Student: The target is an ABM domain-containing protein from Actinomycetota.

Target sequence: MPIARVMTREGDPQELERQYRVVAGRMNEQPLADGLVAHIALKRPNGIQVINVWESLEQSQAAFERPEFQEALREAGMSPSEIQPEDVEVMNVRTG

Starting antibody Fv: VH: QVQLQQWGAGLLKPSETLSLTCGVYGESISRRFWSWVRQPPGKRLEWIGEIHYGFSNLYHPSLKSRVTISLDMSKNQFSLNLTSVTAADTAVYFCARLVYGGSPHFDPWGQGTLVTVSS VL: DIQMTQSPSFVSASVGDRVTITCRASQGISNQLAWYQQKPGKAPKLVIYAADKLQSGVPSRFSGSGSGTEFTLTISSLQPEDFATYYCQHHNFTASFGQGTKLEIK

A model of the two together, with the target as the first chain:
Amino acid sequence: MPIARVMTREGDPQELERQYRVVAGRMNEQPLADGLVAHIALKRPNGIQVINVWESLEQSQAAFERPEFQEALREAGMSPSEIQPEDVEVMNVRTG
Amino acid sequence: QVQLQQWGAGLLKPSETLSLTCGVYGESISRRFWSWVRQPPGKRLEWIGEIHYGFSNLYHPSLKSRVTISLDMSKNQFSLNLTSVTAADTAVYFCARLVYGGSPHFDPWGQGTLVTVSS
Amino acid sequence: DIQMTQSPSFVSASVGDRVTITCRASQGISNQLAWYQQKPGKAPKLVIYAADKLQSGVPSRFSGSGSGTEFTLTISSLQPEDFATYYCQHHNFTASFGQGTKLEIK
Repeated sequence: MPIARVMTREGDPQELERQYRVVAGRMNEQPLADGLVAHIALKRPNGIQVINVWESLEQSQAAFERPEFQEALREAGMSPSEIQPEDVEVMNVRTG
Repeated sequence: QVQLQQWGAGLLKPSETLSLTCGVYGESISRRFWSWVRQPPGKRLEWIGEIHYGFSNLYHPSLKSRVTISLDMSKNQFSLNLTSVTAADTAVYFCARLVYGGSPHFDPWGQGTLVTVSS
Repeated sequence: DIQMTQSPSFVSASVGDRVTITCRASQGISNQLAWYQQKPGKAPKLVIYAADKLQSGVPSRFSGSGSGTEFTLTISSLQPEDFATYYCQHHNFTASFGQGTKLEIK
């Protein structure tokens, strides 16, 4: 069952974008995590929102626990506790 | 190994547009961040800006109004345009890959292009 | 922007000498600093990133240290090929380079 992990962060958009660039830049240097179907990062008026679609919740959890991801958070100046994800079932994913 | 090669006109008159291209060999341009950096004669390196397929461009504030960095996915190339040049824009221009792991740094670099703006 | 200031601007040294170059950031940057070597007419080459991590292919006589605002690059036993200009660099939204330290043969 596909699961979307949604991470919403509010705050200074410029600082949040800087942090996201660091995390995404580091993770783009790694092989894609097993089970990642789509990665979407959204600019919001008061923050950012990241949506990862996974084949399973277990793969999502394993990806969060990867040492490379934890290190990327530290490089961006973030703590893991600042990541408060919401997991929701996916009704449909369609890509071009 | 990833290699960068760059080309473009090296002699300009004031008010012309500087245009340089960097070819990326050995990896897809869509996977990484790419930058232009310049070095005026005898002076320090000066970062110009960076581009990534999925992110907004960043430019040095002093150049933002005159600079455009672009990707060409079909040719695996990225380019620099700097409008309204003056003698102060005379420099060696480098393209470089920006790598984020550990700390953001540039590796590898293109071979450099001397751009001279006549007075 | 964060300003990077190097010292000394110029080092005269002999082969076999131990050389230390310093870079100071205008505010705390944790370990987010890289060092480059540049020879005349050539592009810079990465030597150190993340303050103390040696780039692949760089000789082990090069080492980096520091955190916060003060960083050093050390060459433990200078070789003829090490005579060059060295730059420190930080990137946070924009990139900043130090003014360089020229290392010349005595």

Tutor: Every structure and outcome we discuss, including anything about binding, is computed rather than measured.

Student: Numbering each chain sequentially, what does heavy-chain R31L do?

Tutor: It ranks worse. Heavy-chain Arg31, in CDR-H1, only grazes target Asn28 and Gln30, yet with leucine the model cannot place the antibody reliably. A polar side chain may suit this polar patch, but such faint contacts explain little.

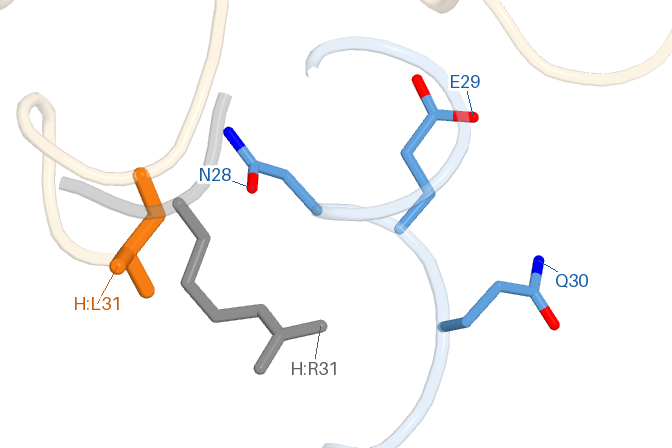
Heavy-chain R31L near target Asn28, Glu29 and Gln30, with the old side chain gray, the new one orange and target residues blue. The close-ups each come from a single predicted structure, whose polar contacts are dashed; the text follows the consensus of the predictions, so the two can differ.

Student: What about heavy-chain R31S+R32G?

Tutor: That is a large predicted loss. Heavy-chain Arg32 rests against target Glu29 and forms a salt bridge with it, and glycine can do neither. No dependable pose emerges, and the two replacements' effects cannot be separated.

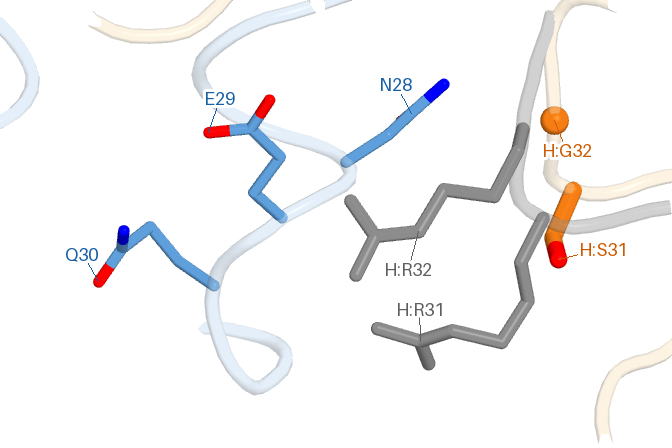
Heavy-chain R31S+R32G with target Asn28, Glu29 and Gln30.

Student: And light-chain N92Y?

Tutor: It is predicted to strengthen binding and becomes the baseline. In CDR-L3, Asn92 hydrogen-bonds to target Arg18, whereas tyrosine packs against it. An aromatic ring offers arginine a broad surface, which plausibly outweighs losing both that bond and one between heavy-chain Ser56 and target Lys43.

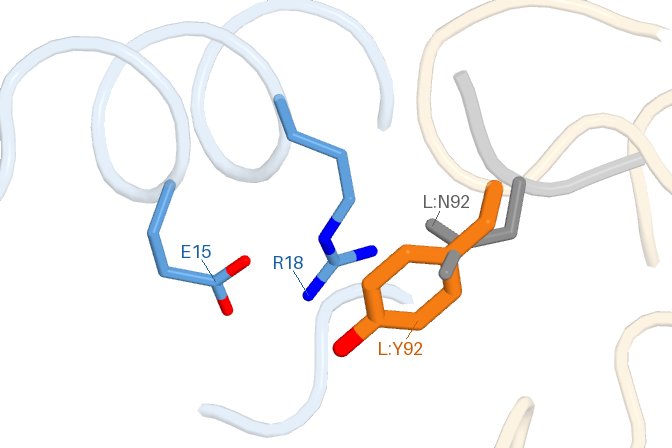
Light-chain N92Y beside target Glu15 and Arg18.

Student: How does heavy-chain F55I compare?

Tutor: It ranks about the same, so the baseline stays. Phe55, in CDR-H2, lies against target Tyr20, Arg21 and Ala24. Isoleucine only brushes Arg21, Ala24 and Asn28, while heavy-chain Phe33 gains contact with target Gly25. The ring at position 55 appears dispensable.

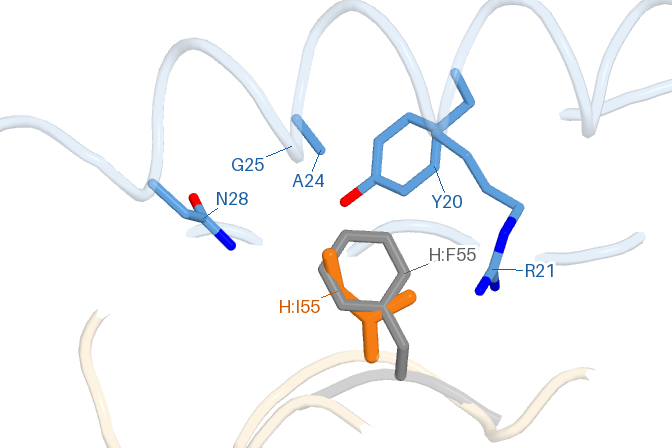
Heavy-chain F55I with target Tyr20, Arg21, Ala24, Gly25 and Asn28.

Student: What happens with heavy-chain R32H+S56D and light-chain F93Y together?

Tutor: This design is more likely to bind, by the model, and all three carry forward. Heavy-chain His32 still packs against target Glu29, without the salt bridge, and neighbouring Arg31 gains a hydrogen bond to Glu29's backbone. Heavy-chain Asp56 keeps serine's backbone hydrogen bond to target Arg21 and adds a salt bridge to Lys43, on a target strand.

Light-chain Tyr93 retains packing on target Gln14 and Arg18, gives up Glu17 and hydrogen-bonds to Glu15. The new charge pair and the hydroxyl could both help, but no replacement is tested alone.

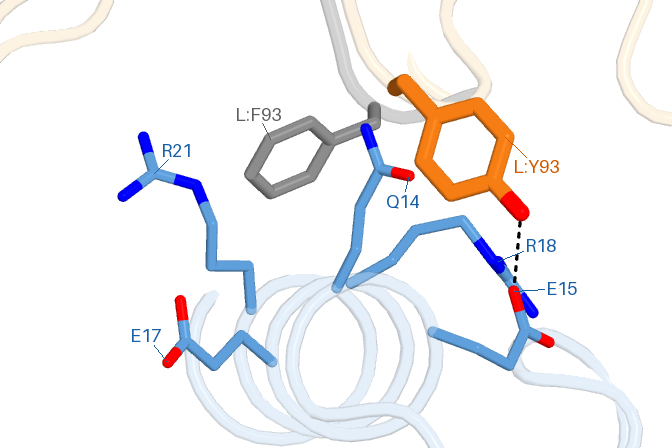
Light-chain F93Y among target Gln14, Glu15, Glu17, Arg18 and Arg21.

Student: What does light-chain Y92S+Y93S do?

Tutor: It is predicted to weaken binding greatly. Both tyrosines lie against target Arg18, and Tyr93 also reaches Gln14 and Glu15. Neither serine keeps a steady contact. Serine has a hydroxyl too, so the pair's reach and ring surface are probably what matter.

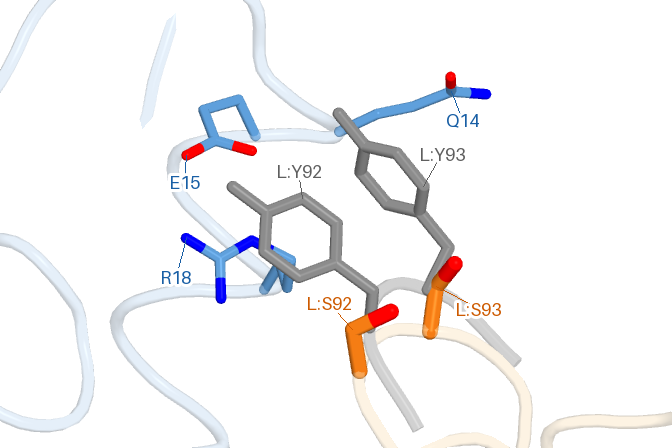
Light-chain Y92S+Y93S with target Gln14, Glu15 and Arg18.

Student: And heavy-chain L98S+G101Y with light-chain Y93F?

Tutor: The design ranks far worse, and its placement becomes uncertain. In CDR-H3, Leu98 hardly reaches target Glu29, while Gly101 makes a backbone hydrogen bond to it. Tyrosine could crowd that close approach. Light-chain Phe93 lacks the hydroxyl for bonding to target Glu15, though earlier baselines manage with it. The cause remains unresolved.

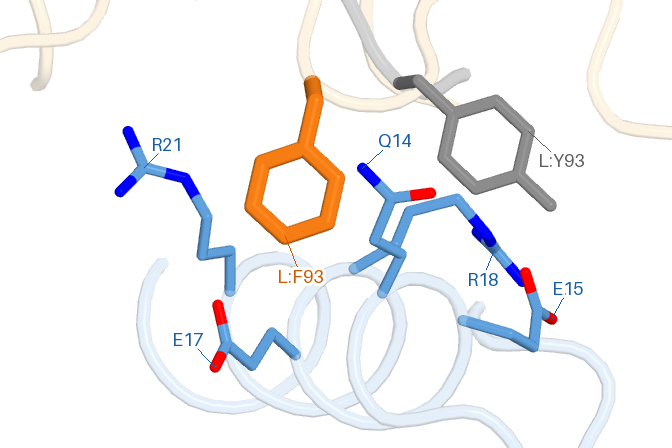
Light-chain Y93F near target Gln14, Glu15, Glu17, Arg18 and Arg21.

Student: How about heavy-chain Y100H?

Tutor: Predicted binding is essentially unchanged, and the baseline keeps tyrosine. This CDR-H3 ring covers Val22 and Gly25 on a target helix, while histidine covers Gly25 and Arg26. The backbone hydrogen bond to Glu29 survives, and heavy-chain Asp56 gains a salt bridge to target Arg21. Either ring seems able to use the space that Gly25 leaves open.

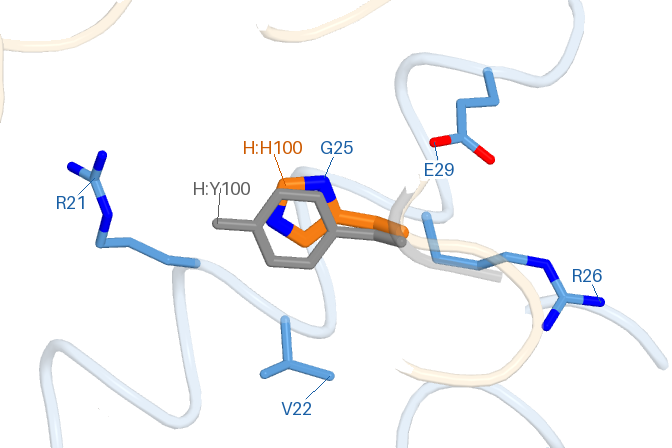
Heavy-chain Y100H with target Arg21, Val22, Gly25, Arg26 and Glu29.

Student: What comes of heavy-chain G102N with light-chain Y92K?

Tutor: The pair is predicted to destabilize the complex severely, and no trustworthy arrangement is found. Heavy-chain Gly102 makes a backbone hydrogen bond to target Glu75, in a loop shape that may need glycine. Light-chain Lys92 swaps the ring against target Arg18 for a like charge. Either could be costly.

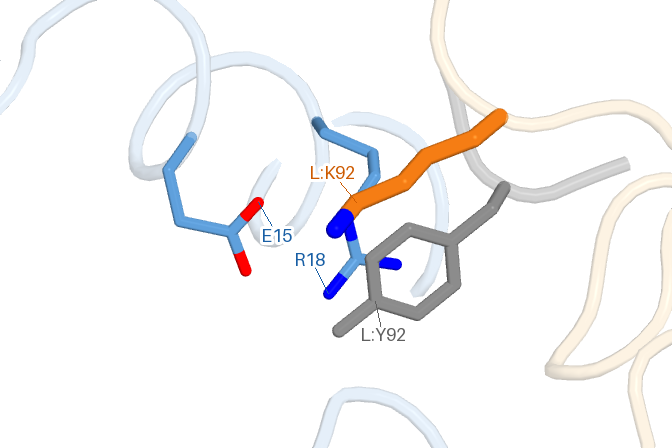
Light-chain Y92K beside target Glu15 and Arg18.

Student: And heavy-chain H32R+L58D with light-chain Y93T?

Tutor: The model finds this far less likely to bind, with no convincing pose. Heavy-chain Arg32 restores an earlier partner of target Glu29, so it is the least suspect. Heavy-chain Asp58 removes the leucine packed against target Arg21, and light-chain Thr93 removes the ring over target Gln14 and Arg18. Offering Arg21 an opposite charge does not rescue this combination.

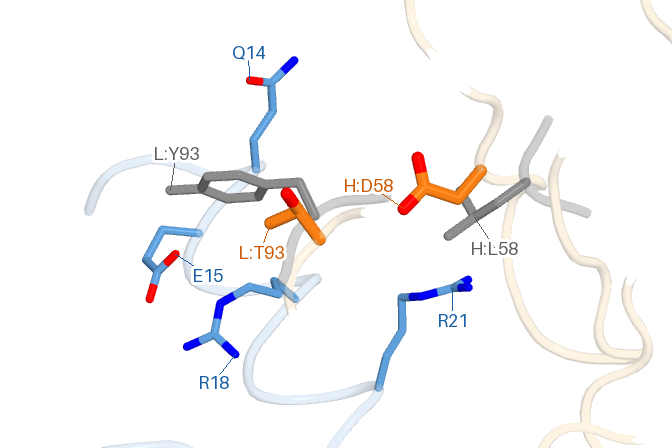
Light-chain Y93T and heavy-chain L58D with target Gln14, Glu15, Arg18 and Arg21.

Student: What about heavy-chain F55V with light-chain Q32E?

Tutor: This is a predicted gain, and both enter the baseline. In CDR-L1, Gln32 scarcely meets target Glu75, whereas glutamate forms a salt bridge with target Arg18. Heavy-chain Val55 keeps contact with target Arg21 but releases Tyr20 and Ala24.

Elsewhere, heavy-chain His52 now packs against target Asn28, and light-chain Tyr93 settles against target Glu17, moving its hydrogen bond there from Glu15. The salt bridge is a tempting explanation, since isoleucine at heavy-chain 55 changes little, but valine may contribute too.

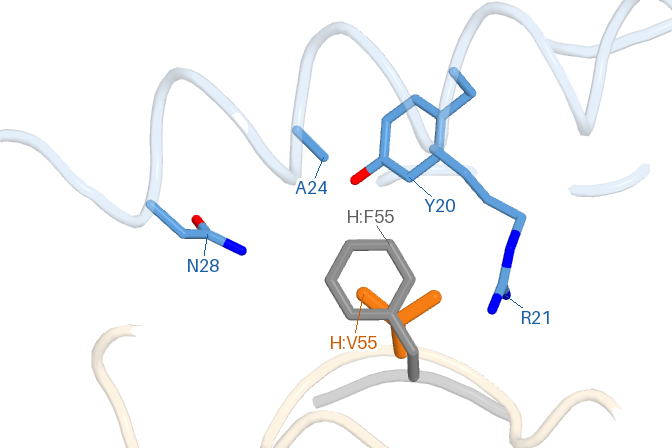
Heavy-chain F55V near target Tyr20, Arg21, Ala24 and Asn28.

Student: What does heavy-chain E50S do?

Tutor: It ranks much worse. Glu50, in CDR-H2, forms a salt bridge with target Arg21, which short, neutral serine cannot supply. The model no longer settles on a pose. Because this replacement stands alone, it is good evidence that the charge pair anchors the predicted complex.

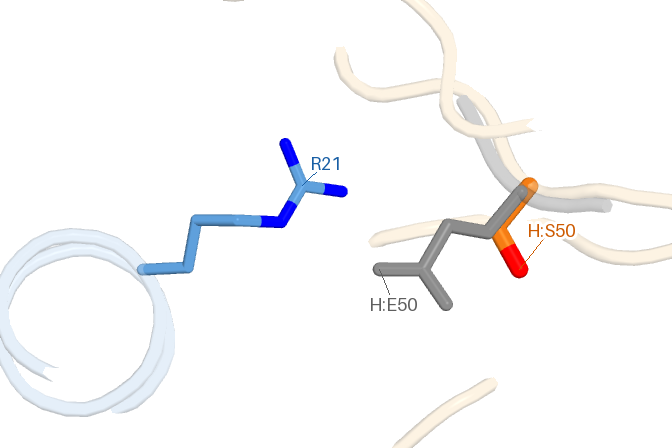
Heavy-chain E50S with target Arg21, the variant laid onto the earlier design's pose.

Student: And heavy-chain L58Y+G101R?

Tutor: Predicted binding weakens sharply. Heavy-chain Tyr58 still packs on target Arg21, and Arg101 trades glycine's backbone bond to target Glu29 for a salt bridge, also touching Arg26. Heavy-chain Arg31, Phe33 and Tyr100 gain contacts with target Asn28, Arg21 and Arg26, respectively.

However, heavy-chain His52 leaves target Asn28, light-chain Glu32 loses its bridge to target Arg18, and light-chain Tyr93 loses its bond to target Glu17. The added bulk may shift the antibody, so that new contacts come at the expense of more useful ones.

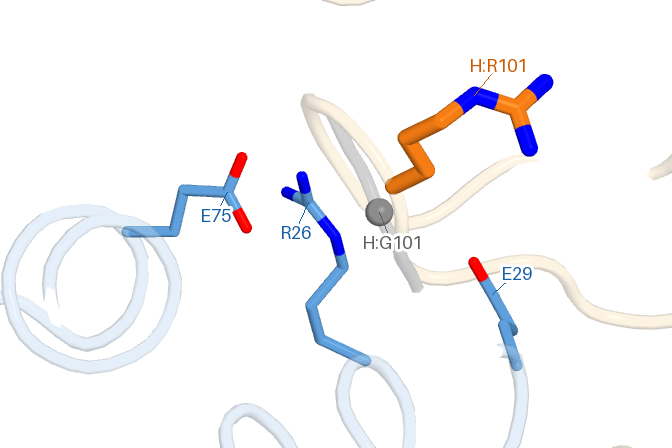
Heavy-chain G101R with target Arg26, Glu29 and Glu75.

Student: How does heavy-chain R31L+L58Q with light-chain Y93G fare?

Tutor: It brings a large predicted loss and an unreliable pose. Heavy-chain Arg31 packs on target Glu29 in this baseline, and R31L alone already ranks worse in the starting design. Heavy-chain Gln58 puts a polar group where leucine meets target Arg21. Light-chain Gly93 deletes a side chain spanning target Gln14, Glu17, Arg18 and Arg21. All three may contribute.

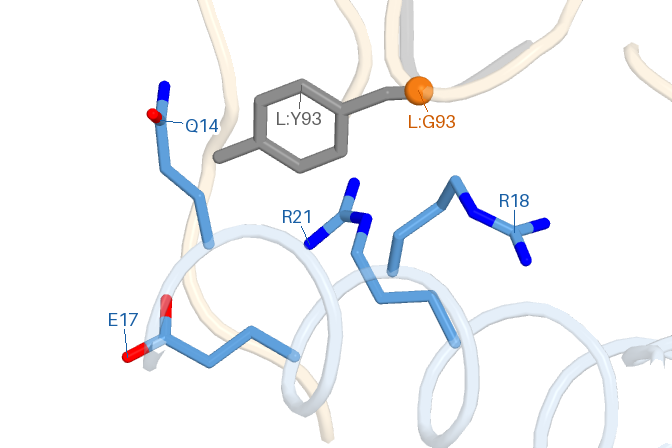
Light-chain Y93G among target Gln14, Glu17, Arg18 and Arg21.

Student: What about heavy-chain F33L+L98M?

Tutor: That ranks far worse, with no well-defined placement. Heavy-chain Phe33 lies against target Gly25, where a flat ring may fit better than branched leucine. Heavy-chain Leu98 only skims target Glu29, so any effect of methionine could be indirect, through loop shape. The contacts do not settle it.

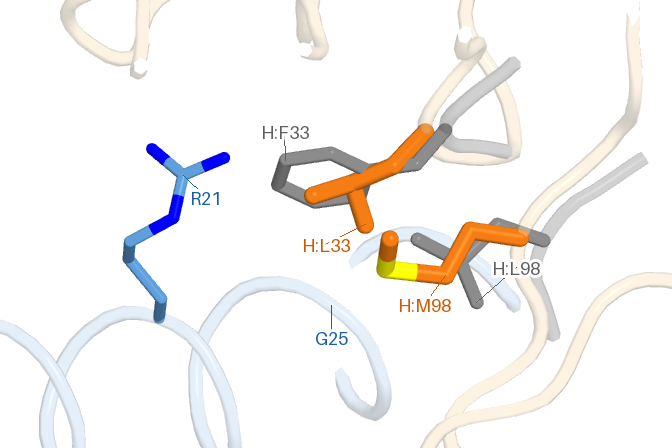
Heavy-chain F33L+L98M with target Arg21 and Gly25.

Student: Which design comes out best overall?

Tutor: The one carrying heavy-chain R32H+F55V+S56D and light-chain Q32E+N92Y+F93Y. It ranks far better than the start, and its predicted interface is moderately confident.

Its sequence: VH: QVQLQQWGAGLLKPSETLSLTCGVYGESISRHFWSWVRQPPGKRLEWIGEIHYGVDNLYHPSLKSRVTISLDMSKNQFSLNLTSVTAADTAVYFCARLVYGGSPHFDPWGQGTLVTVSS VL: DIQMTQSPSFVSASVGDRVTITCRASQGISNELAWYQQKPGKAPKLVIYAADKLQSGVPSRFSGSGSGTEFTLTISSLQPEDFATYYCQHHYYTASFGQGTKLEIK

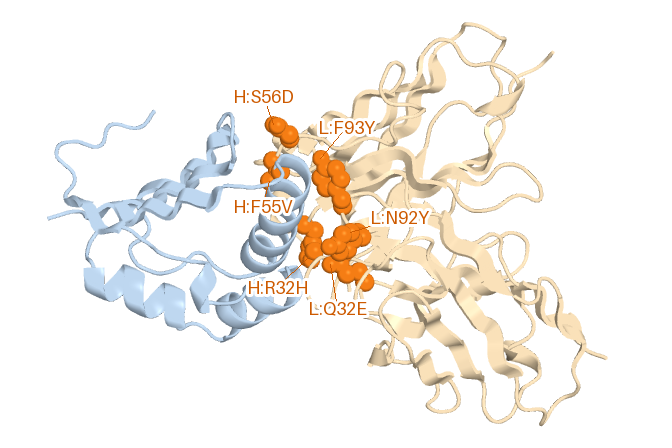
The whole final complex, with the target pale blue, the binder pale orange and side chains that differ from the start as orange spheres.

Student: So what does this target want from a binder?

Tutor: The predictions favor surrounding its two helical arginines with acidic partners and packing surface. Target Arg21 takes heavy-chain Glu50, with Leu58 and Val55 alongside. Target Arg18 takes light-chain Glu32, Tyr92 and Tyr93. Heavy-chain Asp56 adds an acid for target Lys43.

They also favor rings at heavy-chain 33 and 100 over target Gly25, Arg31 and His32 beside target Glu29, and glycines at heavy-chain 101 and 102 for backbone bonds to target Glu29 and Glu75. Heavy-chain 55 tolerates a smaller hydrophobic residue, and 100 accepts histidine.

The clearest things to avoid are removing the acid at heavy-chain 50, shrinking both light-chain tyrosines and putting leucine at heavy-chain 31. Enlarging the CDR-H3 glycines, replacing heavy-chain Phe33, Leu58 or Leu98, and placing a positive charge against target Arg18 also look unfavorable, though that evidence comes only from combined replacements.